# Editing a minibinder against a jacalin-type lectin domain

A phenylalanine on one of the target's strands offers a binder an aromatic surface, between polar strand and loop residues on one side and a leucine-rich N-terminal helix on the other. The target is a jacalin-type lectin domain-containing protein from Gammaproteobacteria.

Target sequence, possibly one domain of the protein: MKKLLLMMLTCFSAGAIAAQFEAGNSGGGGGVAFFDNPPNDFLQLDRVTLCGGRLVDSVEVVYIDGSGNVYSYGKHGGNGGSCKTLNFMSGEYISKVSGKSGSEVDSLTITTNMGRTLSVGGSGGDSGFLYTGNGQFQIVGFKGRSGSRIDAIGVVYLQTY

Starting minibinder, 63 residues: MKKEMTEQEAHDVAAEKYGLTAAIVFQIYLDRYNGPKDEEELGSPEEVYKEFEEELEEYLKEQ

The two are predicted to dock like this:
């Protein structure tokens, strides 16, 4: 643990090979674990679809690799709720992931570096969460727990330099 | 309770003092600090931030 920060800060200084990190687990213990694993040649996000109603029902992230091919990490969660999609522009990345949670994830908002937002879910939840990213540490996917809905959520980072 | 720093307050302190990238690194550091631990062994945000700041300040002296 005490050397973790030095490793990360060395990557800052060196202008690094892409390194992968994660943060958060906002929500409860139900469902099954999931983790969006970016490839080594990840280029950028293509789109994100969130579905929700009173709670967050599902998340799905689609990315573009270095060859220009488009892939989904897979849909996590179930088929409920109403769905919204944000299609990313060139150079656009997620700079914030925020919301509310309790035993499950009540609401979820994605904010991009270009000021665009995408939100689903309701007004419930006792605990707020906020995960930030930037150009150097881009949020490139989600992790957490899911079943018929999203039980817990956190973020996957890719350090680009 | 009001005297002890929350996770968000620690993030905001890091951002103000060292910049947004340091705040992001703190969030990753906190996750790794507490990741494999049982709930009763978790470091509070304030405890973890103090260790994070010590390591960061030591790193900055070496630059």
């Amino acid at each position: 643990m005490k050397k973790l920060l030095l490793m990360m800060l060395t990557c800052f200084s060196a202008g690094a090979i892409a390194a992968q990190f994660e943060a958060g687990n906002s929500g409860g213990g139900g469902g099954v674990a999931f983790f969006d694993n970016p490839p080594n040649d990840f280029l950028q996000l293509d789109r994100v679809t969130l579905c929700g109603g009173r709670l967050v029902d599902s998340v799905e992230v689609v990315y573009i690799d270095g060859s220009g091919n488009v892939y989904s990490y897979g849909k996590h969660g179930g088929n409920g709720g109403s769905c919204k999609t944000l299609n990313f522009m060139s150079g656009e990345y997620i700079s914030k992931v925020s919301g509310k949670s309790g035993s499950e994830v009540d609401s979820l908002t994605i904010t991009t570096n270009m000021g665009r937002t995408l939100s689903v879910g309701g007004s419930g939840g006792d605990s707020g969460f906020l995960y930030t990213g930037n150009g150097q540490f881009q949020i490139v996917g989600f992790k957490g727990r899911s079943g018929s809905r999203i039980d817990a959520i956190g973020v996957v980072y890719l350090q680009t330099y | 309770m009001k005297k002890e720093m929350t996770e968000q307050e620690a993030h905001d302190v890091a951002a103000e003092k060292y910049g947004l990238t340091a705040a992001i690194v703190f969030q990753i550091y906190l996750d790794r600090y507490n990741g494999p631990k049982d709930e009763e062994e978790l470091g509070s945000p304030e405890e973890v931030y103090k260790e994070f700041e010590e390591e960061l300040e030591e790193y900055l002296k070496e630059q």

Every structure and binding effect described here is predicted by computation, not measured.

At the start, binder helix 2 lies across that phenylalanine, F137, and its neighbors. Helix 1 meets target L130 and T132, while helix 3 rests against the target's N-terminal helix. Each variant is compared with the parent sequence, the best design so far, and its edit is carried forward only if it ranks better.

## Helix 2 and the loop beyond it

Q: What does Y33D do at the end of binder helix 2?

A: The variant ranks worse. The tyrosine only grazes target M1, yet with aspartate the binder cannot be placed confidently on the target. So faint a contact does not explain the result.

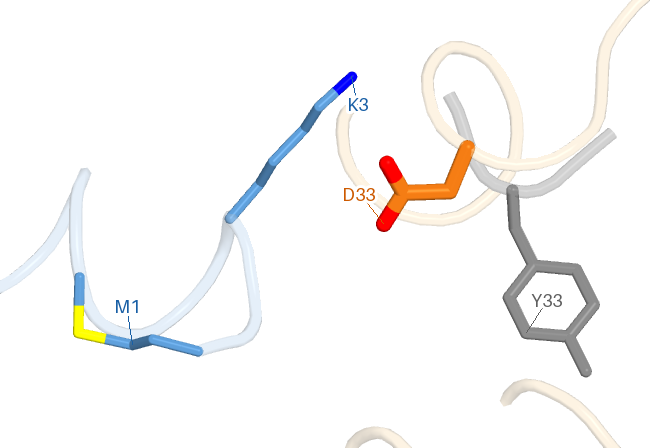
Binder edit Y33D, with the old side chain gray, the new one orange, and target M1 and K3 blue. Here and below, any dashes link polar atoms that lie close in one sampled model; only those that persist from model to model count as bonds in the text.

Q: How does L20F fare, early in the same helix?

A: It ranks far worse. Leucine rests against target T132, and phenylalanine leaves the modelled binding arrangement uncertain. The rigid ring may be too bulky for the space beside that strand.

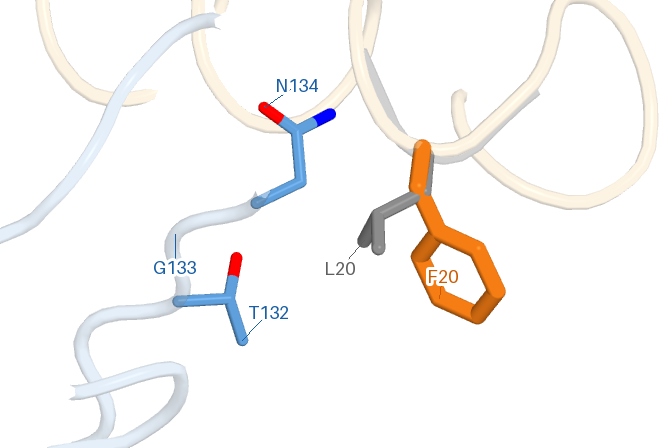
Binder edit L20F beside target T132, G133 and N134.

Q: What comes of L42K, in the loop between binder helices 2 and 3?

A: This variant ranks better and becomes the parent sequence. Neither residue touches the target consistently, so contacts offer no explanation. A charged lysine may suit a loop in water better than a greasy leucine does.

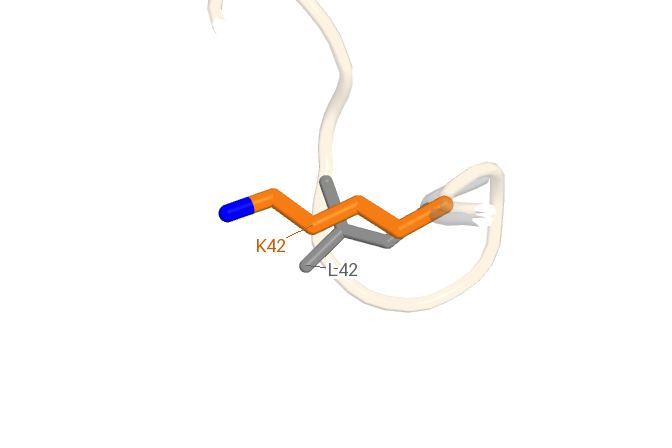
Binder edit L42K, with no target residue near enough to show.

## Helices 2 and 3 around the target's N-terminal helix

Q: What happens with Y29M, in binder helix 2?

A: Methionine ranks worse. Tyrosine lies against target L4, L5 and M8, whereas methionine finds no lasting contact, and binder L56 also loses target L5. Binder Y33 and E55 pick up target M1 and K2, respectively, but apparently cannot make up for a broad ring covering the hydrophobic helix.

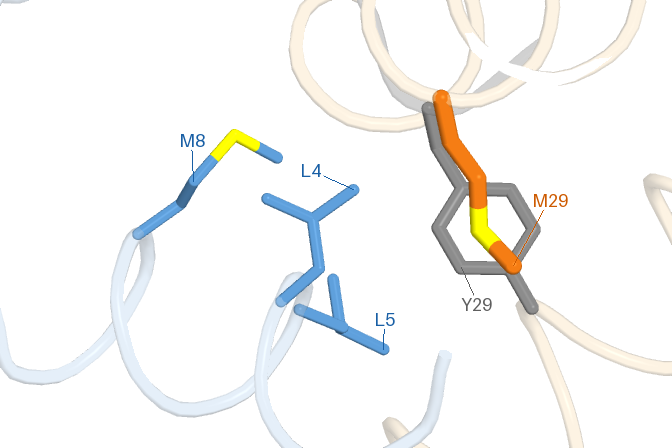
Binder edit Y29M with target L4, L5 and M8.

Q: And V25L, one turn earlier?

A: The variant ranks better, so L25 joins K42 in the parent sequence. Both side chains touch target F137, and binder Q27 loses its hydrogen bond to target Y157, so no added contact accounts for the gain. Leucine may fit the ring more comfortably, and it generally favors a helix more than valine does.

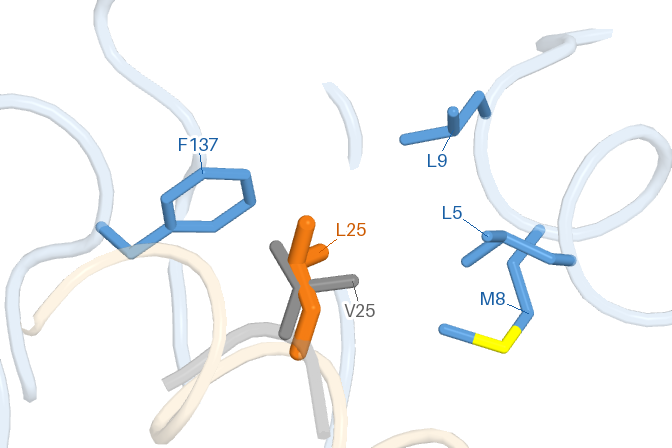
Binder edit V25L among target L5, M8, L9 and F137.

Q: How does the design respond to F52M, in binder helix 3?

A: It ranks far worse. Phenylalanine sits against target L5, which methionine hardly reaches, and the return of the bond between binder Q27 and target Y157 does not compensate. A flat, rigid ring probably supports that leucine better than a flexible chain can.

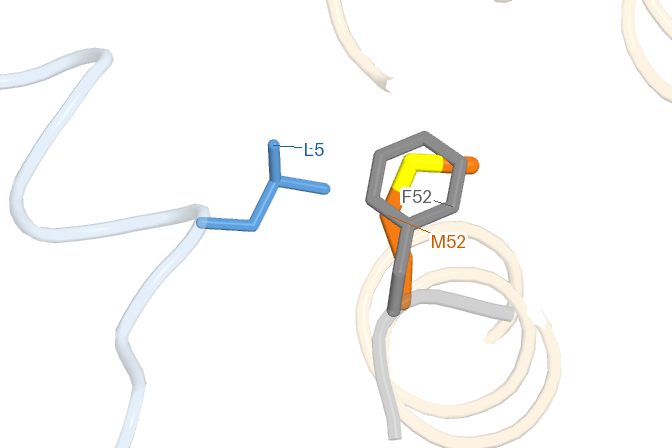
Binder edit F52M next to target L5.

Q: What is the effect of R32S, late in binder helix 2?

A: Serine ranks worse. Arginine lies along target L4, M8 and F21, while serine merely brushes M1 and L4. Binder L25 gains target L5 and M8, but binder Y29 and Y33 both lose target L4, and Y29 also loses M8. The cost may come from this disturbed packing, or from serine's polarity and weak helix preference.

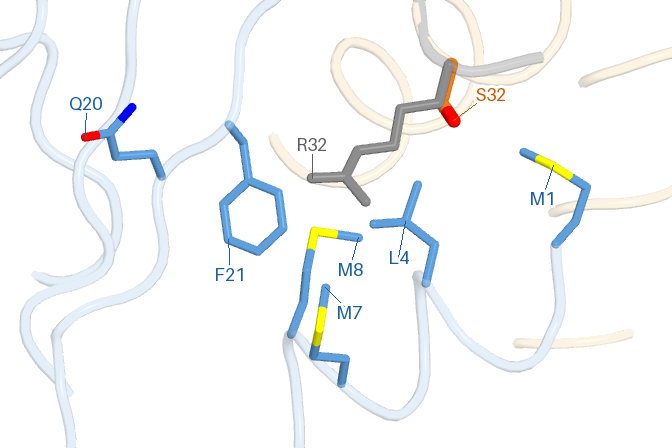
Binder edit R32S with target residues including M1, L4, M8 and F21.

Q: Where does L56V, in binder helix 3, leave the design?

A: It ranks worse than the parent sequence. Either residue contacts target L5, though neighboring binder E55 loses target L4 in the variant. Valine is shorter and branches next to the backbone, which may shift how the helices meet.

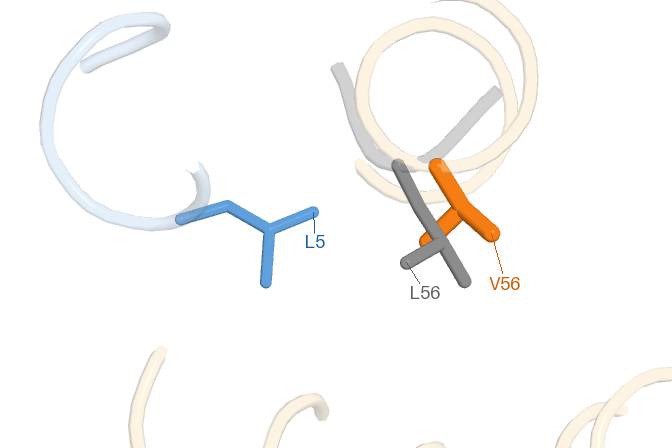
Binder edit L56V beside target L5.

Q: What about L25I, exchanging isomers in binder helix 2?

A: Isoleucine ranks worse. It keeps leucine's contact with target F137 and adds M8 and L9, while binder L56 also reaches L9. However, binder Y29 gives up target L4, L5 and M8 for M1, so local gains seem to come at a neighbor's expense. Both valine and isoleucine trail leucine here, suggesting that branching at the beta carbon is unwelcome.

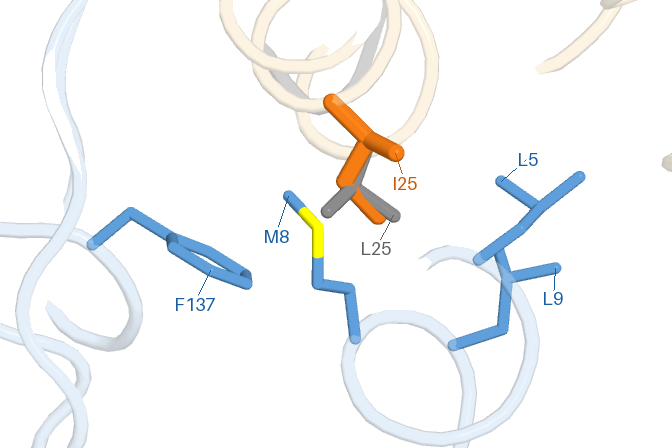
Binder edit L25I among target L5, M8, L9 and F137.

## Helices 1 and 2 across the strands and neighboring helix

Q: What follows from H11R, in binder helix 1?

A: The variant ranks far worse. Histidine hydrogen-bonds to target T132, but arginine only skims L130. Binder Q8 and Q27 lose their contacts with target L130, although Q27 gains A23, and binder D31 loses its salt bridge to target K143. The compact histidine plausibly holds a polar atom at a distance that the long arginine cannot match.

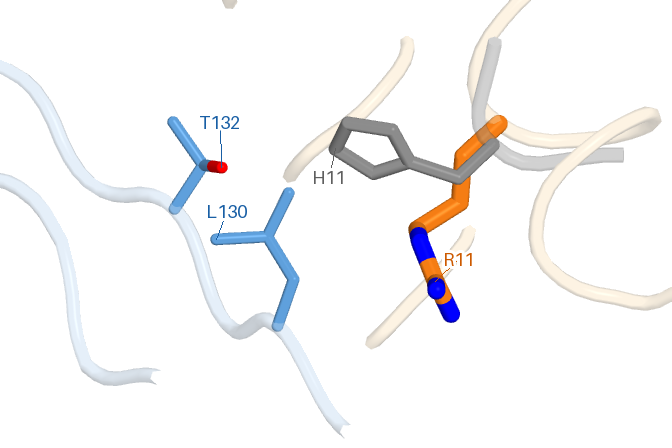
Binder edit H11R near target L130 and T132.

Q: How does R32A compare, back in binder helix 2?

A: It ranks about level, and arginine stays. Alanine keeps target L4 while giving up M8 and F21, and binder Q27 regains its bond to target Y157. Arginine's length and charge therefore look dispensable. Serine's poorer showing more likely reflects polarity or helix preference than small size.

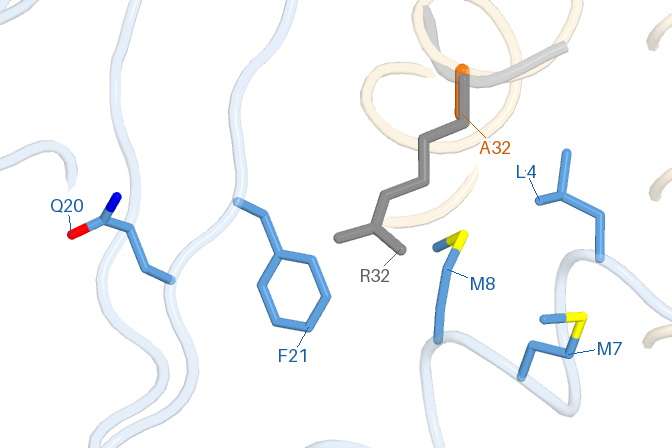
Binder edit R32A with target L4, M7, M8, Q20 and F21.

Q: What does Q27N do in the middle of binder helix 2?

A: The shorter amide ranks worse. Glutamine hydrogen-bonds to the backbone of target L130 and leans on Y131. Asparagine makes only glancing contact with these and with target A23 and T132. Since the chemical group is the same, reach is the likely difference.

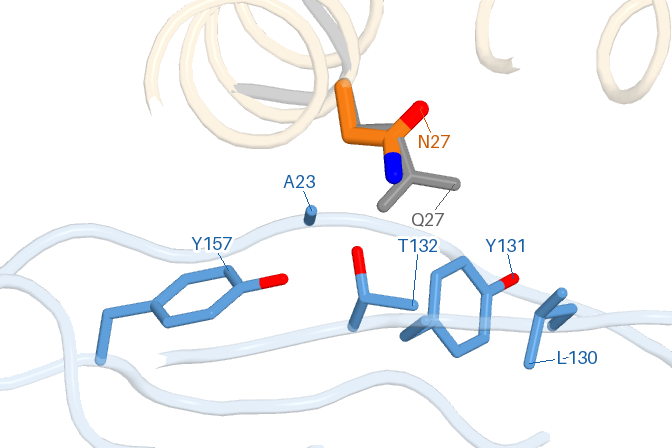
Binder edit Q27N with target A23, L130, Y131, T132 and Y157.

Q: How does Y29I turn out, further along that helix?

A: This variant ranks far worse. Isoleucine retains target L5 and M8 but not L4, which binder Y33 and E55 lose as well. New contacts from binder K37 to target N25 and G27 do not rescue it. Together with methionine's result, this suggests that hydrophobicity alone cannot replace the ring.

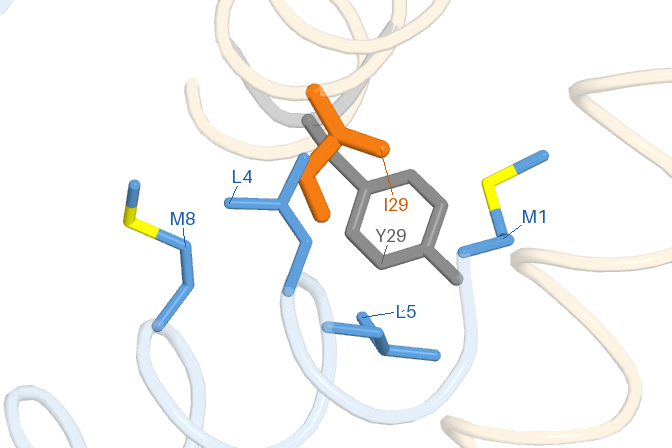
Binder edit Y29I beside target M1, L4, L5 and M8.

Q: What is the result of I24V, also in binder helix 2?

A: Valine ranks worse. Isoleucine nestles among target T132, G133, N134, F137 and Y157, and valine, a carbon smaller, loses T132 and N134. Binder H11 settles against target T132, while binder Q27 trades its bond to the target L130 backbone for bonds to T132 and Y157. The pocket appears underfilled despite these adjustments.

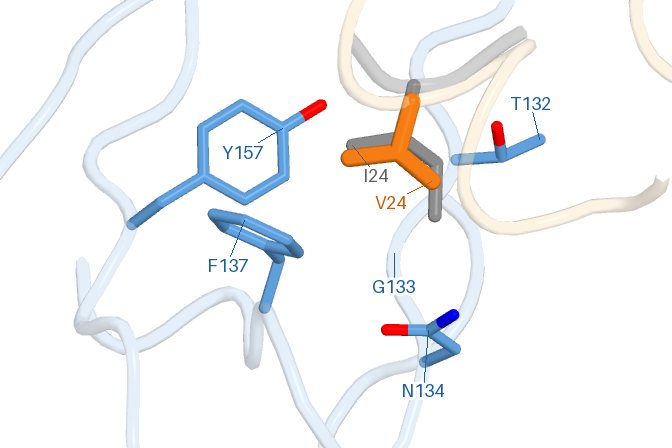
Binder edit I24V among target T132, G133, N134, F137 and Y157.

Q: What happens when D31T removes a charge from binder helix 2?

A: The variant ranks better, and T31 enters the parent sequence. Aspartate forms a salt bridge with target K143 but also sits near the negatively charged E22. Threonine gives up the bridge while still touching target E22 and A23 and hydrogen-bonding to the G24 backbone. Relief from repulsion may outweigh the lost attraction. Binder K37 also gains target N25 and G28, which could contribute, while binder E55 loses some contact with target L4.

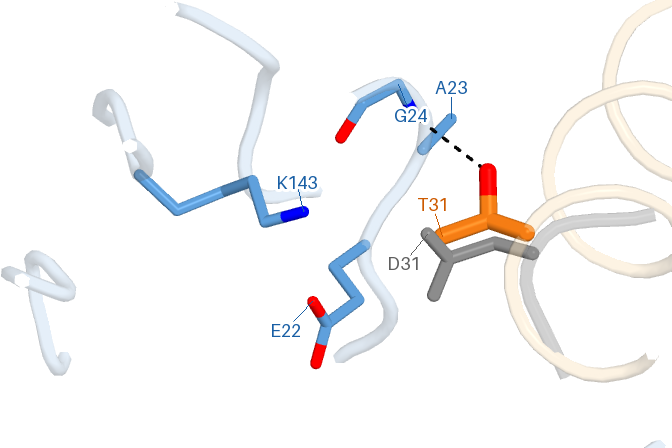
Binder edit D31T with target E22, A23, G24 and K143.

## The hydrophobic surface from the target's helix to its strands

Q: What does E55W bring to binder helix 3?

A: It ranks about the same and is not kept. Glutamate hydrogen-bonds to the backbone of target K3, L4 and L5, whereas tryptophan lies against K2, L5 and L9. Binder Y29 exchanges target M8 for M1, and binder K37 slips off target N25 and G28. The new nonpolar contact may roughly balance what is lost.

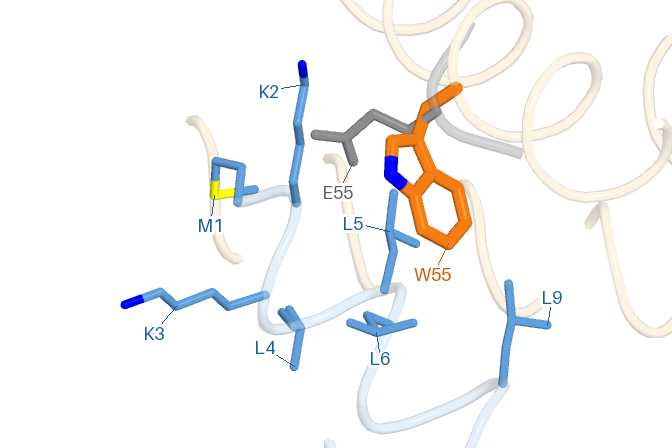
Binder edit E55W alongside target M1 through L6 and L9.

Q: And Y29W, in binder helix 2?

A: The ranking is essentially unchanged, so tyrosine remains. Tryptophan holds target L4 and L5 but not M8, and binder E55 loses its backbone bonds to those leucines and its packing against target K3. Of the replacements tried here, only the aromatic one keeps pace, and only it preserves contact with target L4. A broad ring seems to be what matters.

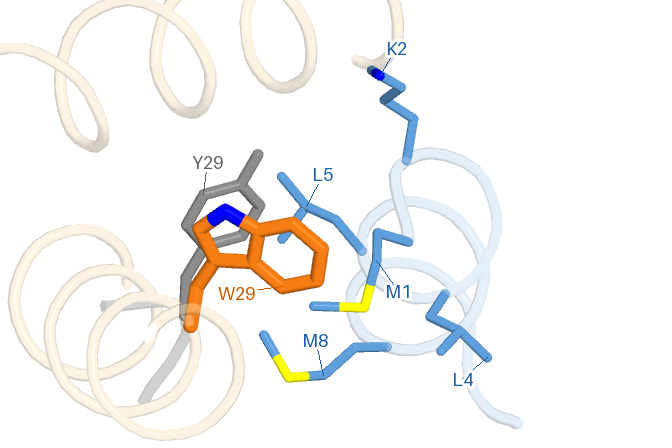
Binder edit Y29W with target M1, K2, L4, L5 and M8.

Q: How does I28R fare at the center of that helix?

A: Arginine ranks far worse. Isoleucine fits among target M8, F21 and Y157, and arginine loses Y157. Binder I24 gains target F21, but binder L25 leaves F137 and binder E55 loses its bond to the K3 backbone. Burying a charge among these largely nonpolar side chains is probably costly.

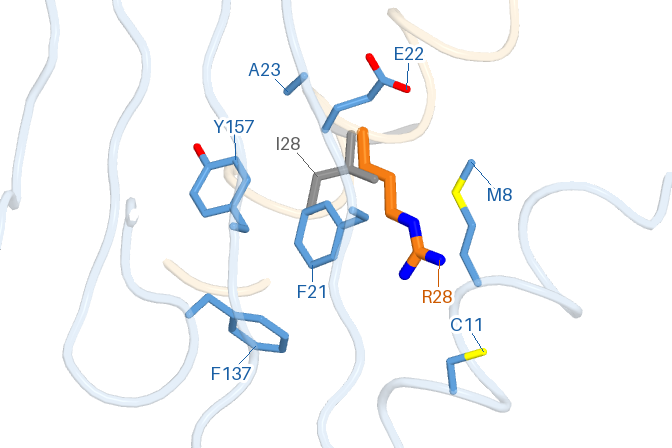
Binder edit I28R with target residues including M8, F21, F137 and Y157.

Q: What about I24Y, a turn earlier?

A: It ranks far worse. Isoleucine occupies the pocket formed by target T132, G133, N134, F137 and Y157, and with tyrosine no reliable placement of the binder emerges. Since valine also falls short, the pocket seems selective for size, with tyrosine probably overfilling it.

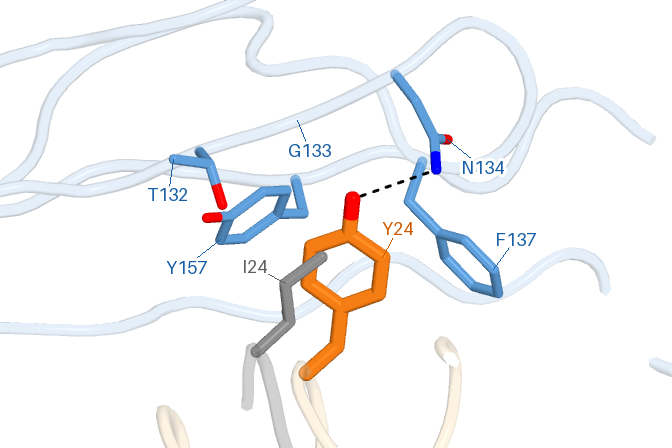
Binder edit I24Y among target T132, G133, N134, F137 and Y157.

## The whole interface

The best design carries L42K, V25L and D31T. It ranks far better than the start, and its interface is predicted with confidence.

Final sequence: MKKEMTEQEAHDVAAEKYGLTAAILFQIYLTRYNGPKDEEEKGSPEEVYKEFEEELEEYLKEQ

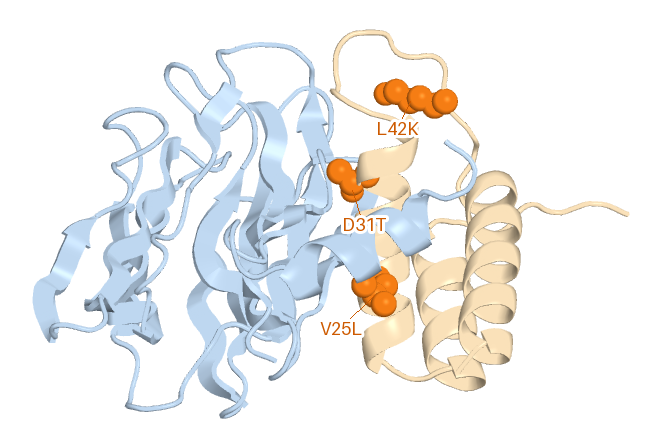
The final complex, with the target pale blue, the binder pale orange and side chains that differ from the start as orange spheres.

The predictions favor a closely fitted hydrophobic center on binder helix 2. That means isoleucine at 24 for the pocket beside target F137 and Y157, leucine at 25 against F137, and isoleucine at 28 against M8, F21 and Y157. Along the target's N-terminal helix, they favor aromatic rings at binder positions 29 and 52, with leucine at 56. Position 32 accepts arginine or alanine, and 55 accepts glutamate or tryptophan.

Among the polar contacts, the models prefer binder H11 for target T132, binder Q27 for its reach to the target L130 backbone, and a neutral threonine at 31 beside target E22. Away from the interface, they prefer lysine to leucine at 42.

The binder changes predicted to be most harmful are large rings at 20 or 24, arginine at 11 or 28, isoleucine at 29 and methionine at 52. The predictions also argue against shortening 24, 27 or 56, and against beta branching at 25, methionine at 29, serine at 32 and aspartate at 33.